Target, the cobalamin biosynthesis protein CbiX from Nitrosomonadales (possibly one domain): MASAIILFAHGARDPEWARPFHGILARLQQILPDTPVMVAYLECVQPTLADAVTQLAEEGTTSITLIPMFLARGGHLKEDLPKRLDLIRQQHPELNFNISPAIGEVDAILQNLADWVYQEHQRNKKPA

Starting design, a 63-residue minibinder: SPEVEEALSEAREAAFRAMARFLDRRMAERGDFSDKAKLQRDLILILFQSFLYEVYKAALEAQ

The predicted pose of the binder on its target:
Amino acid sequence: MASAIILFAHGARDPEWARPFHGILARLQQILPDTPVMVAYLECVQPTLADAVTQLAEEGTTSITLIPMFLARGGHLKEDLPKRLDLIRQQHPELNFNISPAIGEVDAILQNLADWVYQEHQRNKKPA
Amino acid sequence: SPEVEEALSEAREAAFRAMARFLDRRMAERGDFSDKAKLQRDLILILFQSFLYEVYKAALEAQ
Repeated sequence: MASAIILFAHGARDPEWARPFHGILARLQQILPDTPVMVAYLECVQPTLADAVTQLAEEGTTSITLIPMFLARGGHLKEDLPKRLDLIRQQHPELNFNISPAIGEVDAILQNLADWVYQEHQRNKKPA
Repeated sequence: SPEVEEALSEAREAAFRAMARFLDRRMAERGDFSDKAKLQRDLILILFQSFLYEVYKAALEAQ
């Protein structure tokens, strides 16, 4: 039994776009050194979600935790991600997929954002 | 149109770089380069990318 993690992200041509995902990946590799972790992209950059799944399956993965690195499940991804996953499940019926909520809907992430807002507010109250 | 798509793509990438520089400046002003502060920066940028994607798609649909 081999598990892997996919961080599913928006892509862009500018390499700076990938910088925060490289940061998350590095932290995951420190705490899960034996678990493959990949970033897969919706557009512009390889690998796509389908390509990442194919690569992990070829490497012996049987279970994938998919983390949508998005603000919310709504908007343009609401229907598109389930359709992509349906096609991928058809191509890889042996794989088990565990799809998390979008990270922008996760309470711990929202708390982290609130902490930043609090610190910014305190900055406005303090003399320079 | 490919010209509009390219311009909008460049605009969202420029907006992302501007946000990244802003957050880096705030970290420098606070003197806080801890792993927690870096994670917070990365999370804000990831959520901002998702916002920029939605704006980009909406703008393309308005064409």

The binder meets the site with two helices. The first runs past target Arg13 to Trp17 and reaches Trp116, Glu120 and Arg123. The second covers a hydrophobic patch including target Pro20, Phe21, Met69, Leu71 and Ile103, flanked by Arg27 and His76.

All structures and binding effects here are computed, not measured. Each step modifies the baseline, the best design so far. Swapped residues belong to the binder, and their contact partners to the target.

## Step 1: Position 47

Leu47 to Trp enlarges a residue resting against Leu71 and Ile103. The variant is predicted to bind far worse. Trp47 keeps only Leu71, suggesting that the indole is too bulky here.

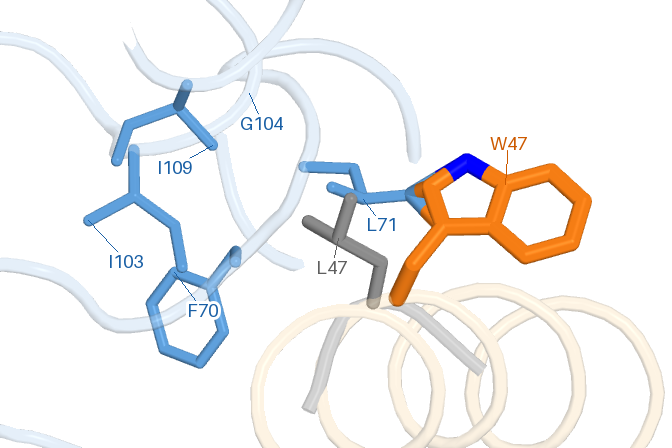
Leu47 (old side chain, gray) to Trp (new, orange), with target Leu71 and Ile103 (blue). Dashes in these pictures mark polar contacts in a single prediction; only those that persist from model to model count as bonds in the text.

## Step 2: Positions 12, 13, 42, 54

The swaps are Arg12 to Gln, Glu13 to His, Asp42 to Val and Glu54 to Ser. Arg12 and Asp42 form salt bridges with Glu43 and Arg27, while Glu13 and Glu54 hydrogen-bond to the Arg13 backbone and His76. The modelled interaction gets much weaker. No reliable pose emerges, perhaps because several polar anchors go at once.

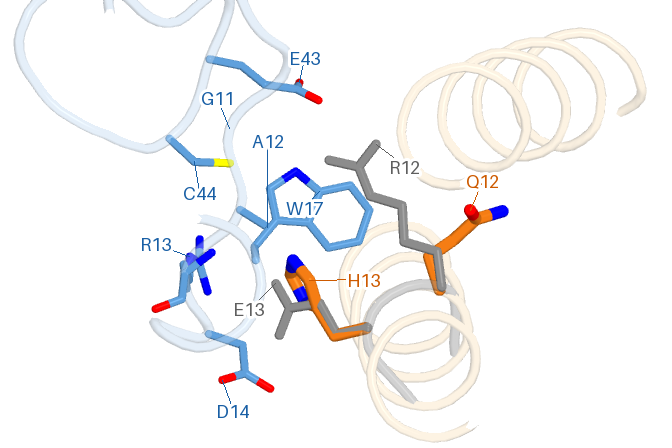
Arg12 to Gln and Glu13 to His, overlaid on the baseline pose, near target Arg13, Trp17 and Glu43.

## Step 3: Positions 24, 57

Asp24 to Glu and Lys57 to Gln alter the partners of Arg19 and His76. Predicted binding is essentially unchanged, and neither swap is kept. Both contacts survive, so touching His76 apparently needs no positive charge.

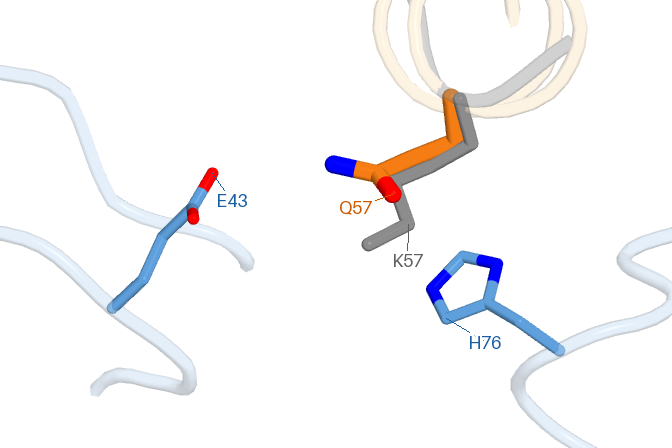
Lys57 to Gln beside target Glu43 and His76.

## Step 4: Position 53

Tyr53 to Leu removes a ring lying against His10, Leu42 and Glu43. The predicted effect is strongly negative. Leu53 touches His10 and Trp17, and binder Glu54 loses a hydrogen bond to His76. A flat ring probably fills this space better than a branched chain.

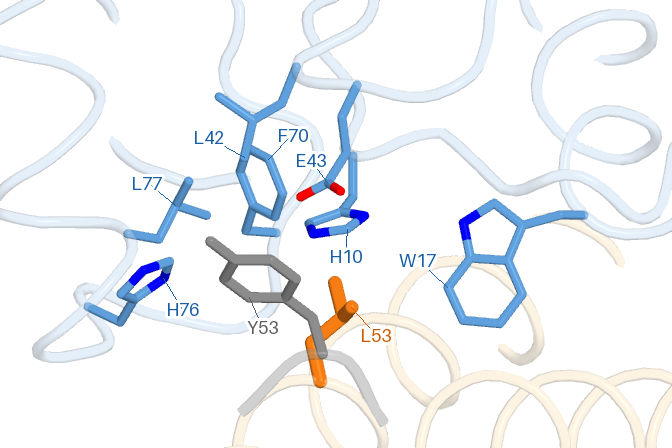
Tyr53 to Leu among target His10, Trp17, Leu42 and Glu43.

## Step 5: Positions 42, 57

Asp42 to Asn neutralizes the partner of Arg27, and Lys57 to Glu reverses a charge beside His76. This design is predicted to bind far more weakly. Asn42 keeps Pro20 but loses the salt bridge, although binder Asp35 picks up Arg27. Either charge change could be responsible.

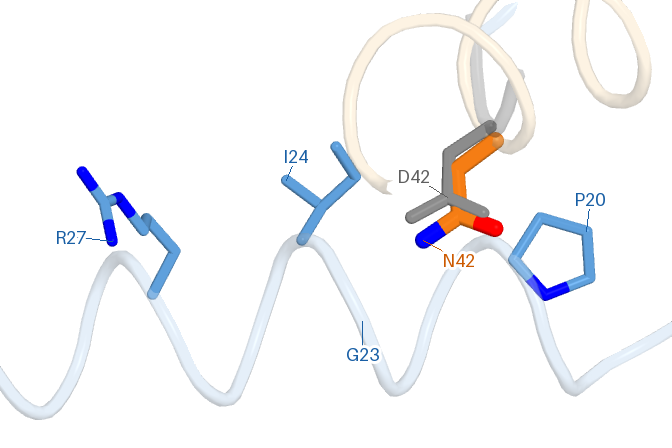
Asp42 to Asn near target Pro20 and Arg27.

## Step 6: Positions 35, 40

Asp35 to Glu lengthens a residue grazing Arg27, while Gln40 to Asn shortens one against Asn112 and Trp116. The modelled interaction gets weaker. Glu35 gains a salt bridge with Arg27, but Asn40 hydrogen-bonds to the side chain of Asn112 instead of its backbone, and binder Phe22 and Leu23 leave Trp116. The lost packing may outweigh the new bridge.

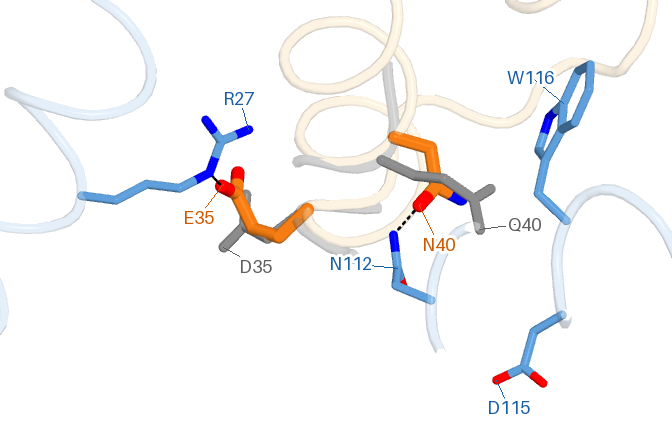
Asp35 to Glu and Gln40 to Asn, with target Arg27, Asn112 and Trp116.

## Step 7: Position 16

Phe16 to Tyr adds a hydroxyl to a ring touching Glu16, Trp17 and Pro20. The variant is predicted to bind better and becomes the baseline. Tyr16 keeps Glu16 and Trp17, and binder Glu13 trades its backbone hydrogen bond for a salt bridge with Arg13, easing its charge clash with Asp14. That shift may help, as the tyrosine's own contacts do not explain the gain.

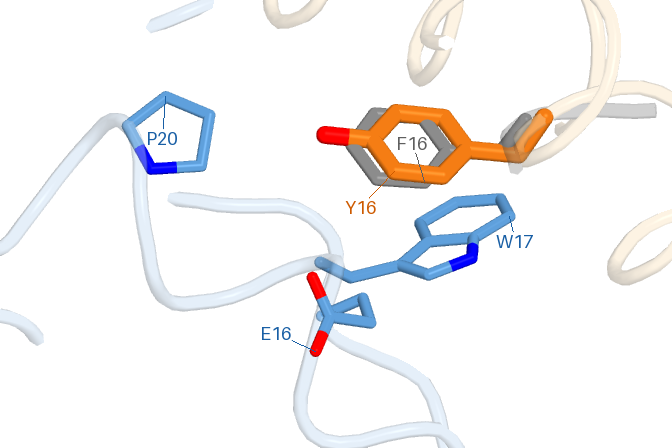
Phe16 to Tyr beside target Glu16, Trp17 and Pro20.

## Step 8: Positions 16, 30

Tyr16 to Thr removes the ring from Glu16 and Trp17, and Arg30 to Leu replaces a residue now paired with Glu120. The predicted effect is negative. Thr16 reaches only Trp17, Leu30 leans on Arg123, and binder Glu29 loses its bridge to that arginine. Reduced packing and lost charge pairs may both contribute.

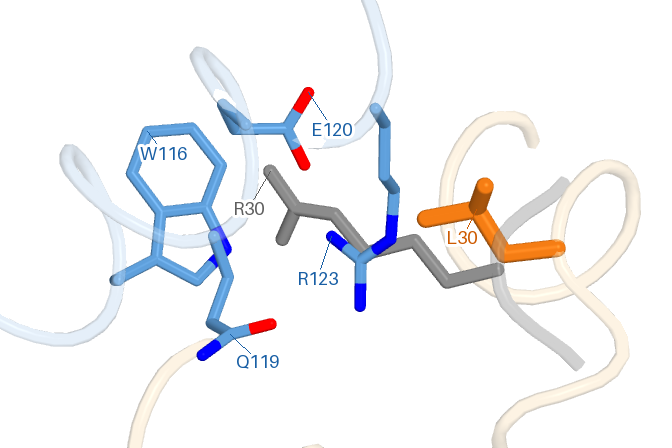
Arg30 to Leu near target Glu120 and Arg123.

## Step 9: Positions 6, 29, 46, 47

Glu6 to Gly and Glu29 to His remove partners of Arg13 and Arg123, while Ile46 to Leu and Leu47 to Lys alter residues on the hydrophobic patch. The result is predicted to bind far worse, and its placement is uncertain. Burying a lysine among nonpolar groups is a plausible cause, though not isolated.

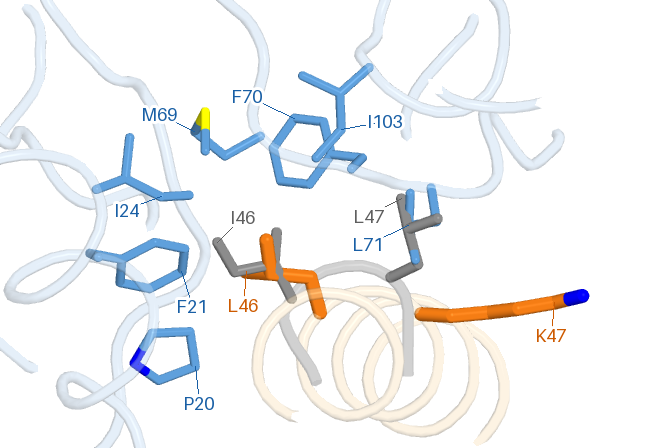
Ile46 to Leu and Leu47 to Lys, with target Phe21, Met69 and Leu71.

## Step 10: Positions 16, 17, 26, 49

Tyr16 to Ser and Gln49 to Gly trim two neighbours of Trp17; Arg17 to Lys and Arg26 to Lys alter partners of Asp14 and Glu120. The modelled interaction weakens sharply. Both lysines keep their salt bridges, but Gly49 loses the hydrogen bond to the Trp17 backbone and binder Leu52 leaves that residue. Uncovering the tryptophan probably matters, and glycine may also destabilize the helix.

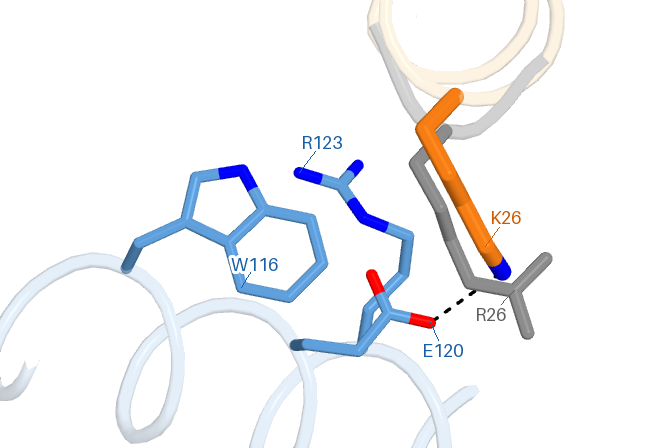
Arg26 to Lys near target Trp116, Glu120 and Arg123.

## Step 11: Positions 13, 17, 30, 61

Glu13 to Pro, Arg17 to Tyr, Arg30 to Glu and Glu61 to Gln change polar partners of Arg13, Asp14, Glu120 and His76, respectively. The predicted effect is about neutral, and the baseline stays. Tyr17 hydrogen-bonds to Asp14 and Glu30 pairs with Arg123, possibly offsetting contacts lost at Arg13 and His76.

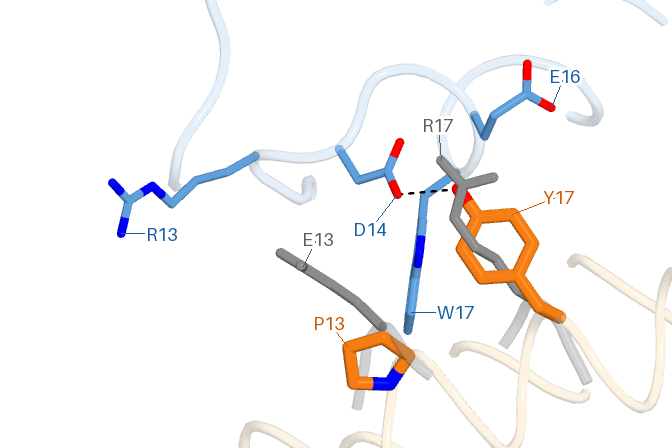
Glu13 to Pro and Arg17 to Tyr, with target Arg13, Asp14 and Glu16.

## Step 12: Positions 9, 17, 51, 57

This step combines Ser9 to Thr, Arg17 to Tyr, Phe51 to Tyr and Lys57 to Gln. Ser9 grazes Arg13, Arg17 pairs with Asp14, Phe51 has no lasting partner, and Lys57 touches His76. The design is predicted to bind more tightly, and all four swaps carry forward. Thr9 settles against Arg13, Tyr17 hydrogen-bonds to Asp14 and touches Glu16, Tyr51 brushes Leu71, and Gln57 keeps His76. Closer packing along the first helix may explain the gain.

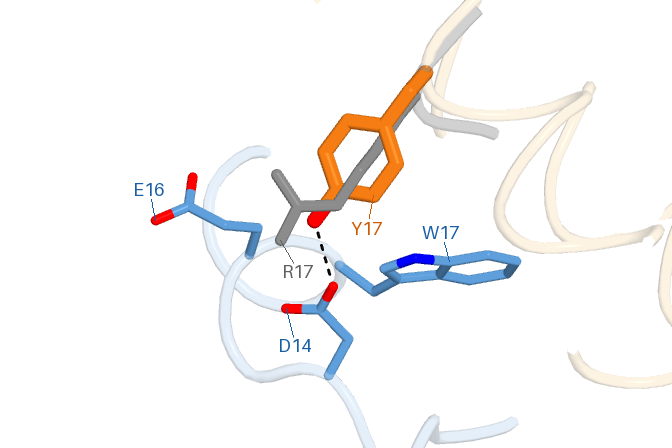
Arg17 to Tyr beside target Asp14 and Glu16.

## Step 13: Positions 29, 39, 42, 50

The swaps are Glu29 to Leu, Leu39 to Phe, Asp42 to Ser and Ser50 to Asn. Glu29 pairs with Arg123, Leu39 and Asp42 meet Arg27, and Ser50 hydrogen-bonds to the Leu71 backbone. The predicted effect is strongly negative, with no dependable pose. Lost salt bridges or crowding at position 50 could account for it.

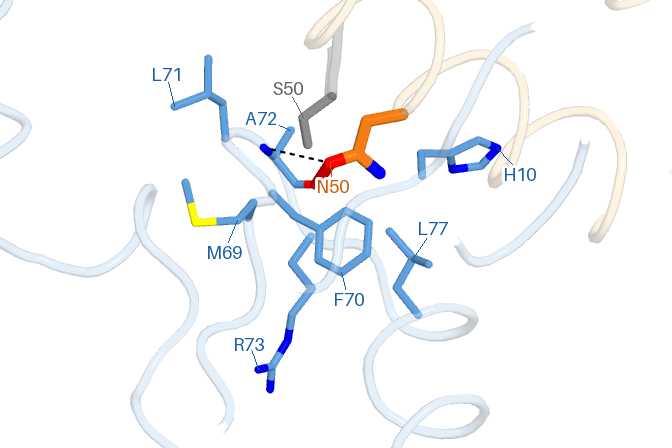
Ser50 to Asn near target Phe70 and Leu71.

## Step 14: Positions 20, 53

Ala20 to Leu extends a residue without a steady partner, and Tyr53 to Phe removes the hydroxyl from a ring against His10. The modelled interaction gets stronger, making this the baseline. Leu20 reaches Glu16, and Phe53 touches both His10 and Trp17. Added packing at either position may be responsible.

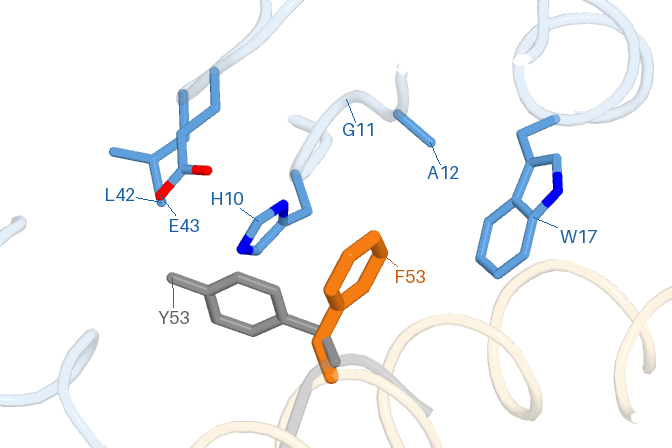
Tyr53 to Phe beside target His10 and Trp17.

## Step 15: Positions 6, 26, 45, 57

Glu6 to Asp and Arg26 to Val alter salt-bridge partners of Arg13 and Glu120; Leu45 to Ile and Gln57 to Ile alter neighbours of Pro20 and His76. The variant is predicted to bind much more weakly and cannot be placed reliably. Valine cannot pair with Glu120, and the beta-branched replacements may strain the helices.

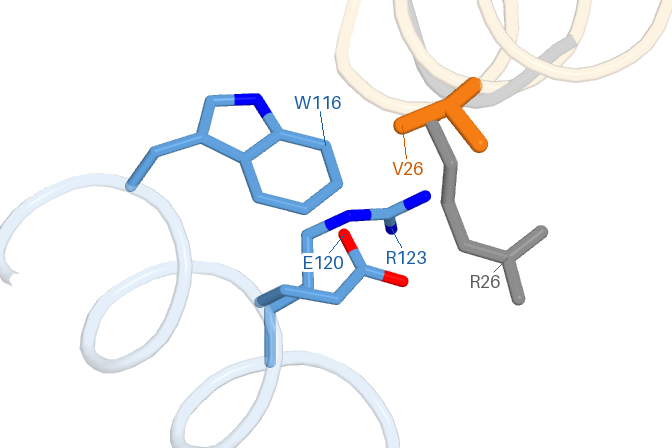
Arg26 to Val near target Trp116, Glu120 and Arg123.

## Step 16: Positions 26, 29, 43, 47

Arg26 to Met and Glu29 to Lys change partners of Glu120 and Arg123. Leu43 to Gly and Leu47 to Phe change residues against Ile109 and Leu71. The modelled interaction gets far weaker, leaving the pose unresolved. Broken charge pairs, a cavity at 43 and excess bulk at 47 are all possible causes.

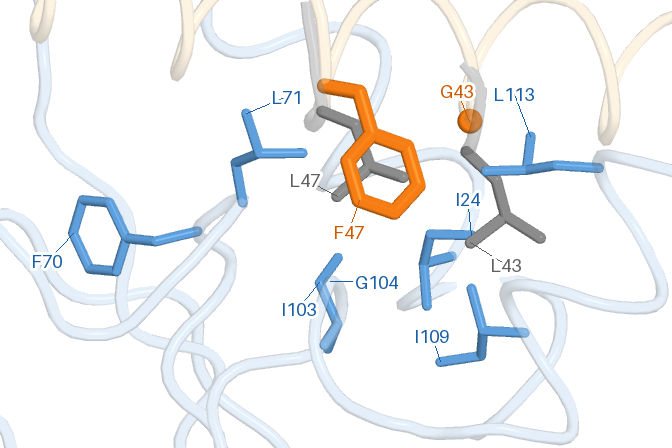
Leu43 to Gly and Leu47 to Phe, with target Leu71, Ile103 and Ile109.

## Step 17: Positions 17, 35, 48, 53

Tyr17 to Arg and Phe53 to Tyr revert residues touching Asp14 and His10. Asp35 to Glu lengthens one skimming Arg27, and Phe48 to Tyr alters one without a stable contact. The design is predicted to bind worse. Arg17 and Glu35 form salt bridges, Tyr53 hydrogen-bonds to the Gly11 backbone, and Tyr48 stays unengaged, so the contacts do not explain the decline.

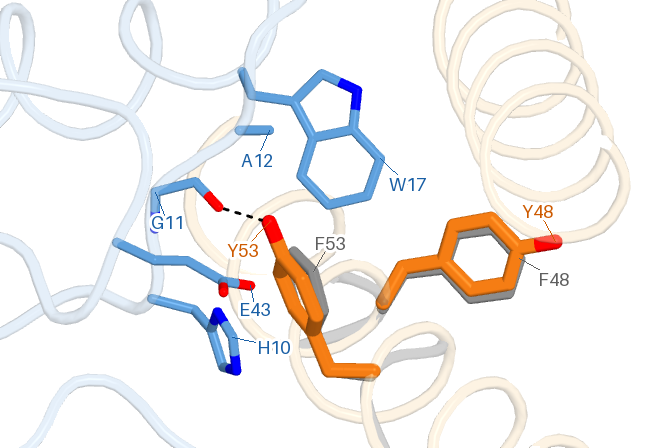
Phe48 to Tyr and Phe53 to Tyr, with target His10, Gly11 and Trp17.

## Step 18: Position 46

Ile46 to His replaces a side chain nestled among Pro20, Phe21, Ile24 and Met69. The predicted effect is large and negative. No convincing pose remains, probably because a polar imidazole suits this hydrophobic patch poorly.

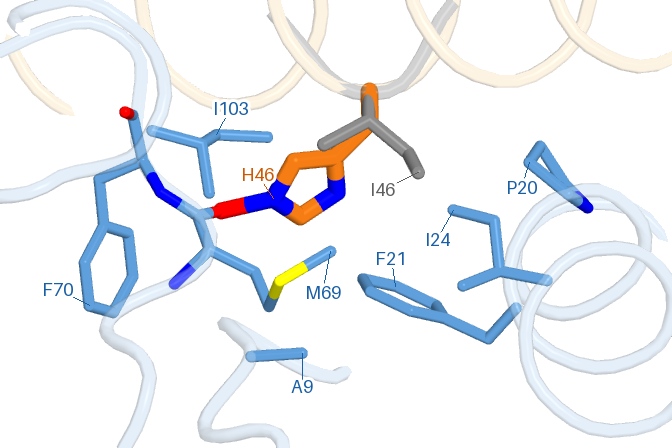
Ile46 to His among target Pro20, Phe21, Ile24 and Met69.

## Final design and target preferences

The best design comes from step 14 and is predicted to bind far better than the start: SPEVEEALTEAREAAYYAMLRFLDRRMAERGDFSDKAKLQRDLILILFQSYLFEVYQAALEAQ

It carries Ser9 to Thr, Phe16 to Tyr, Arg17 to Tyr, Ala20 to Leu, Phe51 to Tyr, Tyr53 to Phe and Lys57 to Gln.

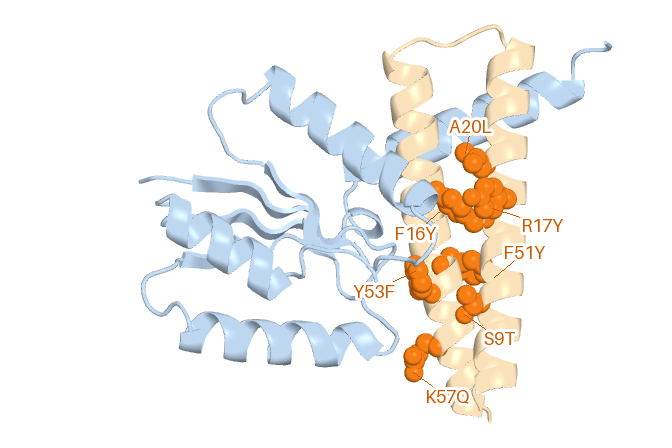
The final complex, target pale blue and binder pale orange, with side chains that differ from the start as orange spheres.

The predictions favor aliphatic Ile46 and Leu47 on the target's hydrophobic patch, and aromatic rings near target Trp17: tyrosine at binder position 16 and phenylalanine or tyrosine at 53. Single swaps show that each of these four positions matters.

Grouped swaps give less certain support for keeping binder Leu43, the hydrogen bonds from Gln40, Gln49 and Ser50 to the target backbone, and the salt bridges from Arg26, Glu29 and Asp42. Extra packing from binder positions 9, 17 and 20 accompanies predicted gains. The predictions disfavor polar or oversized residues on the patch, smaller side chains around target Trp17, and trading packing for a peripheral salt bridge.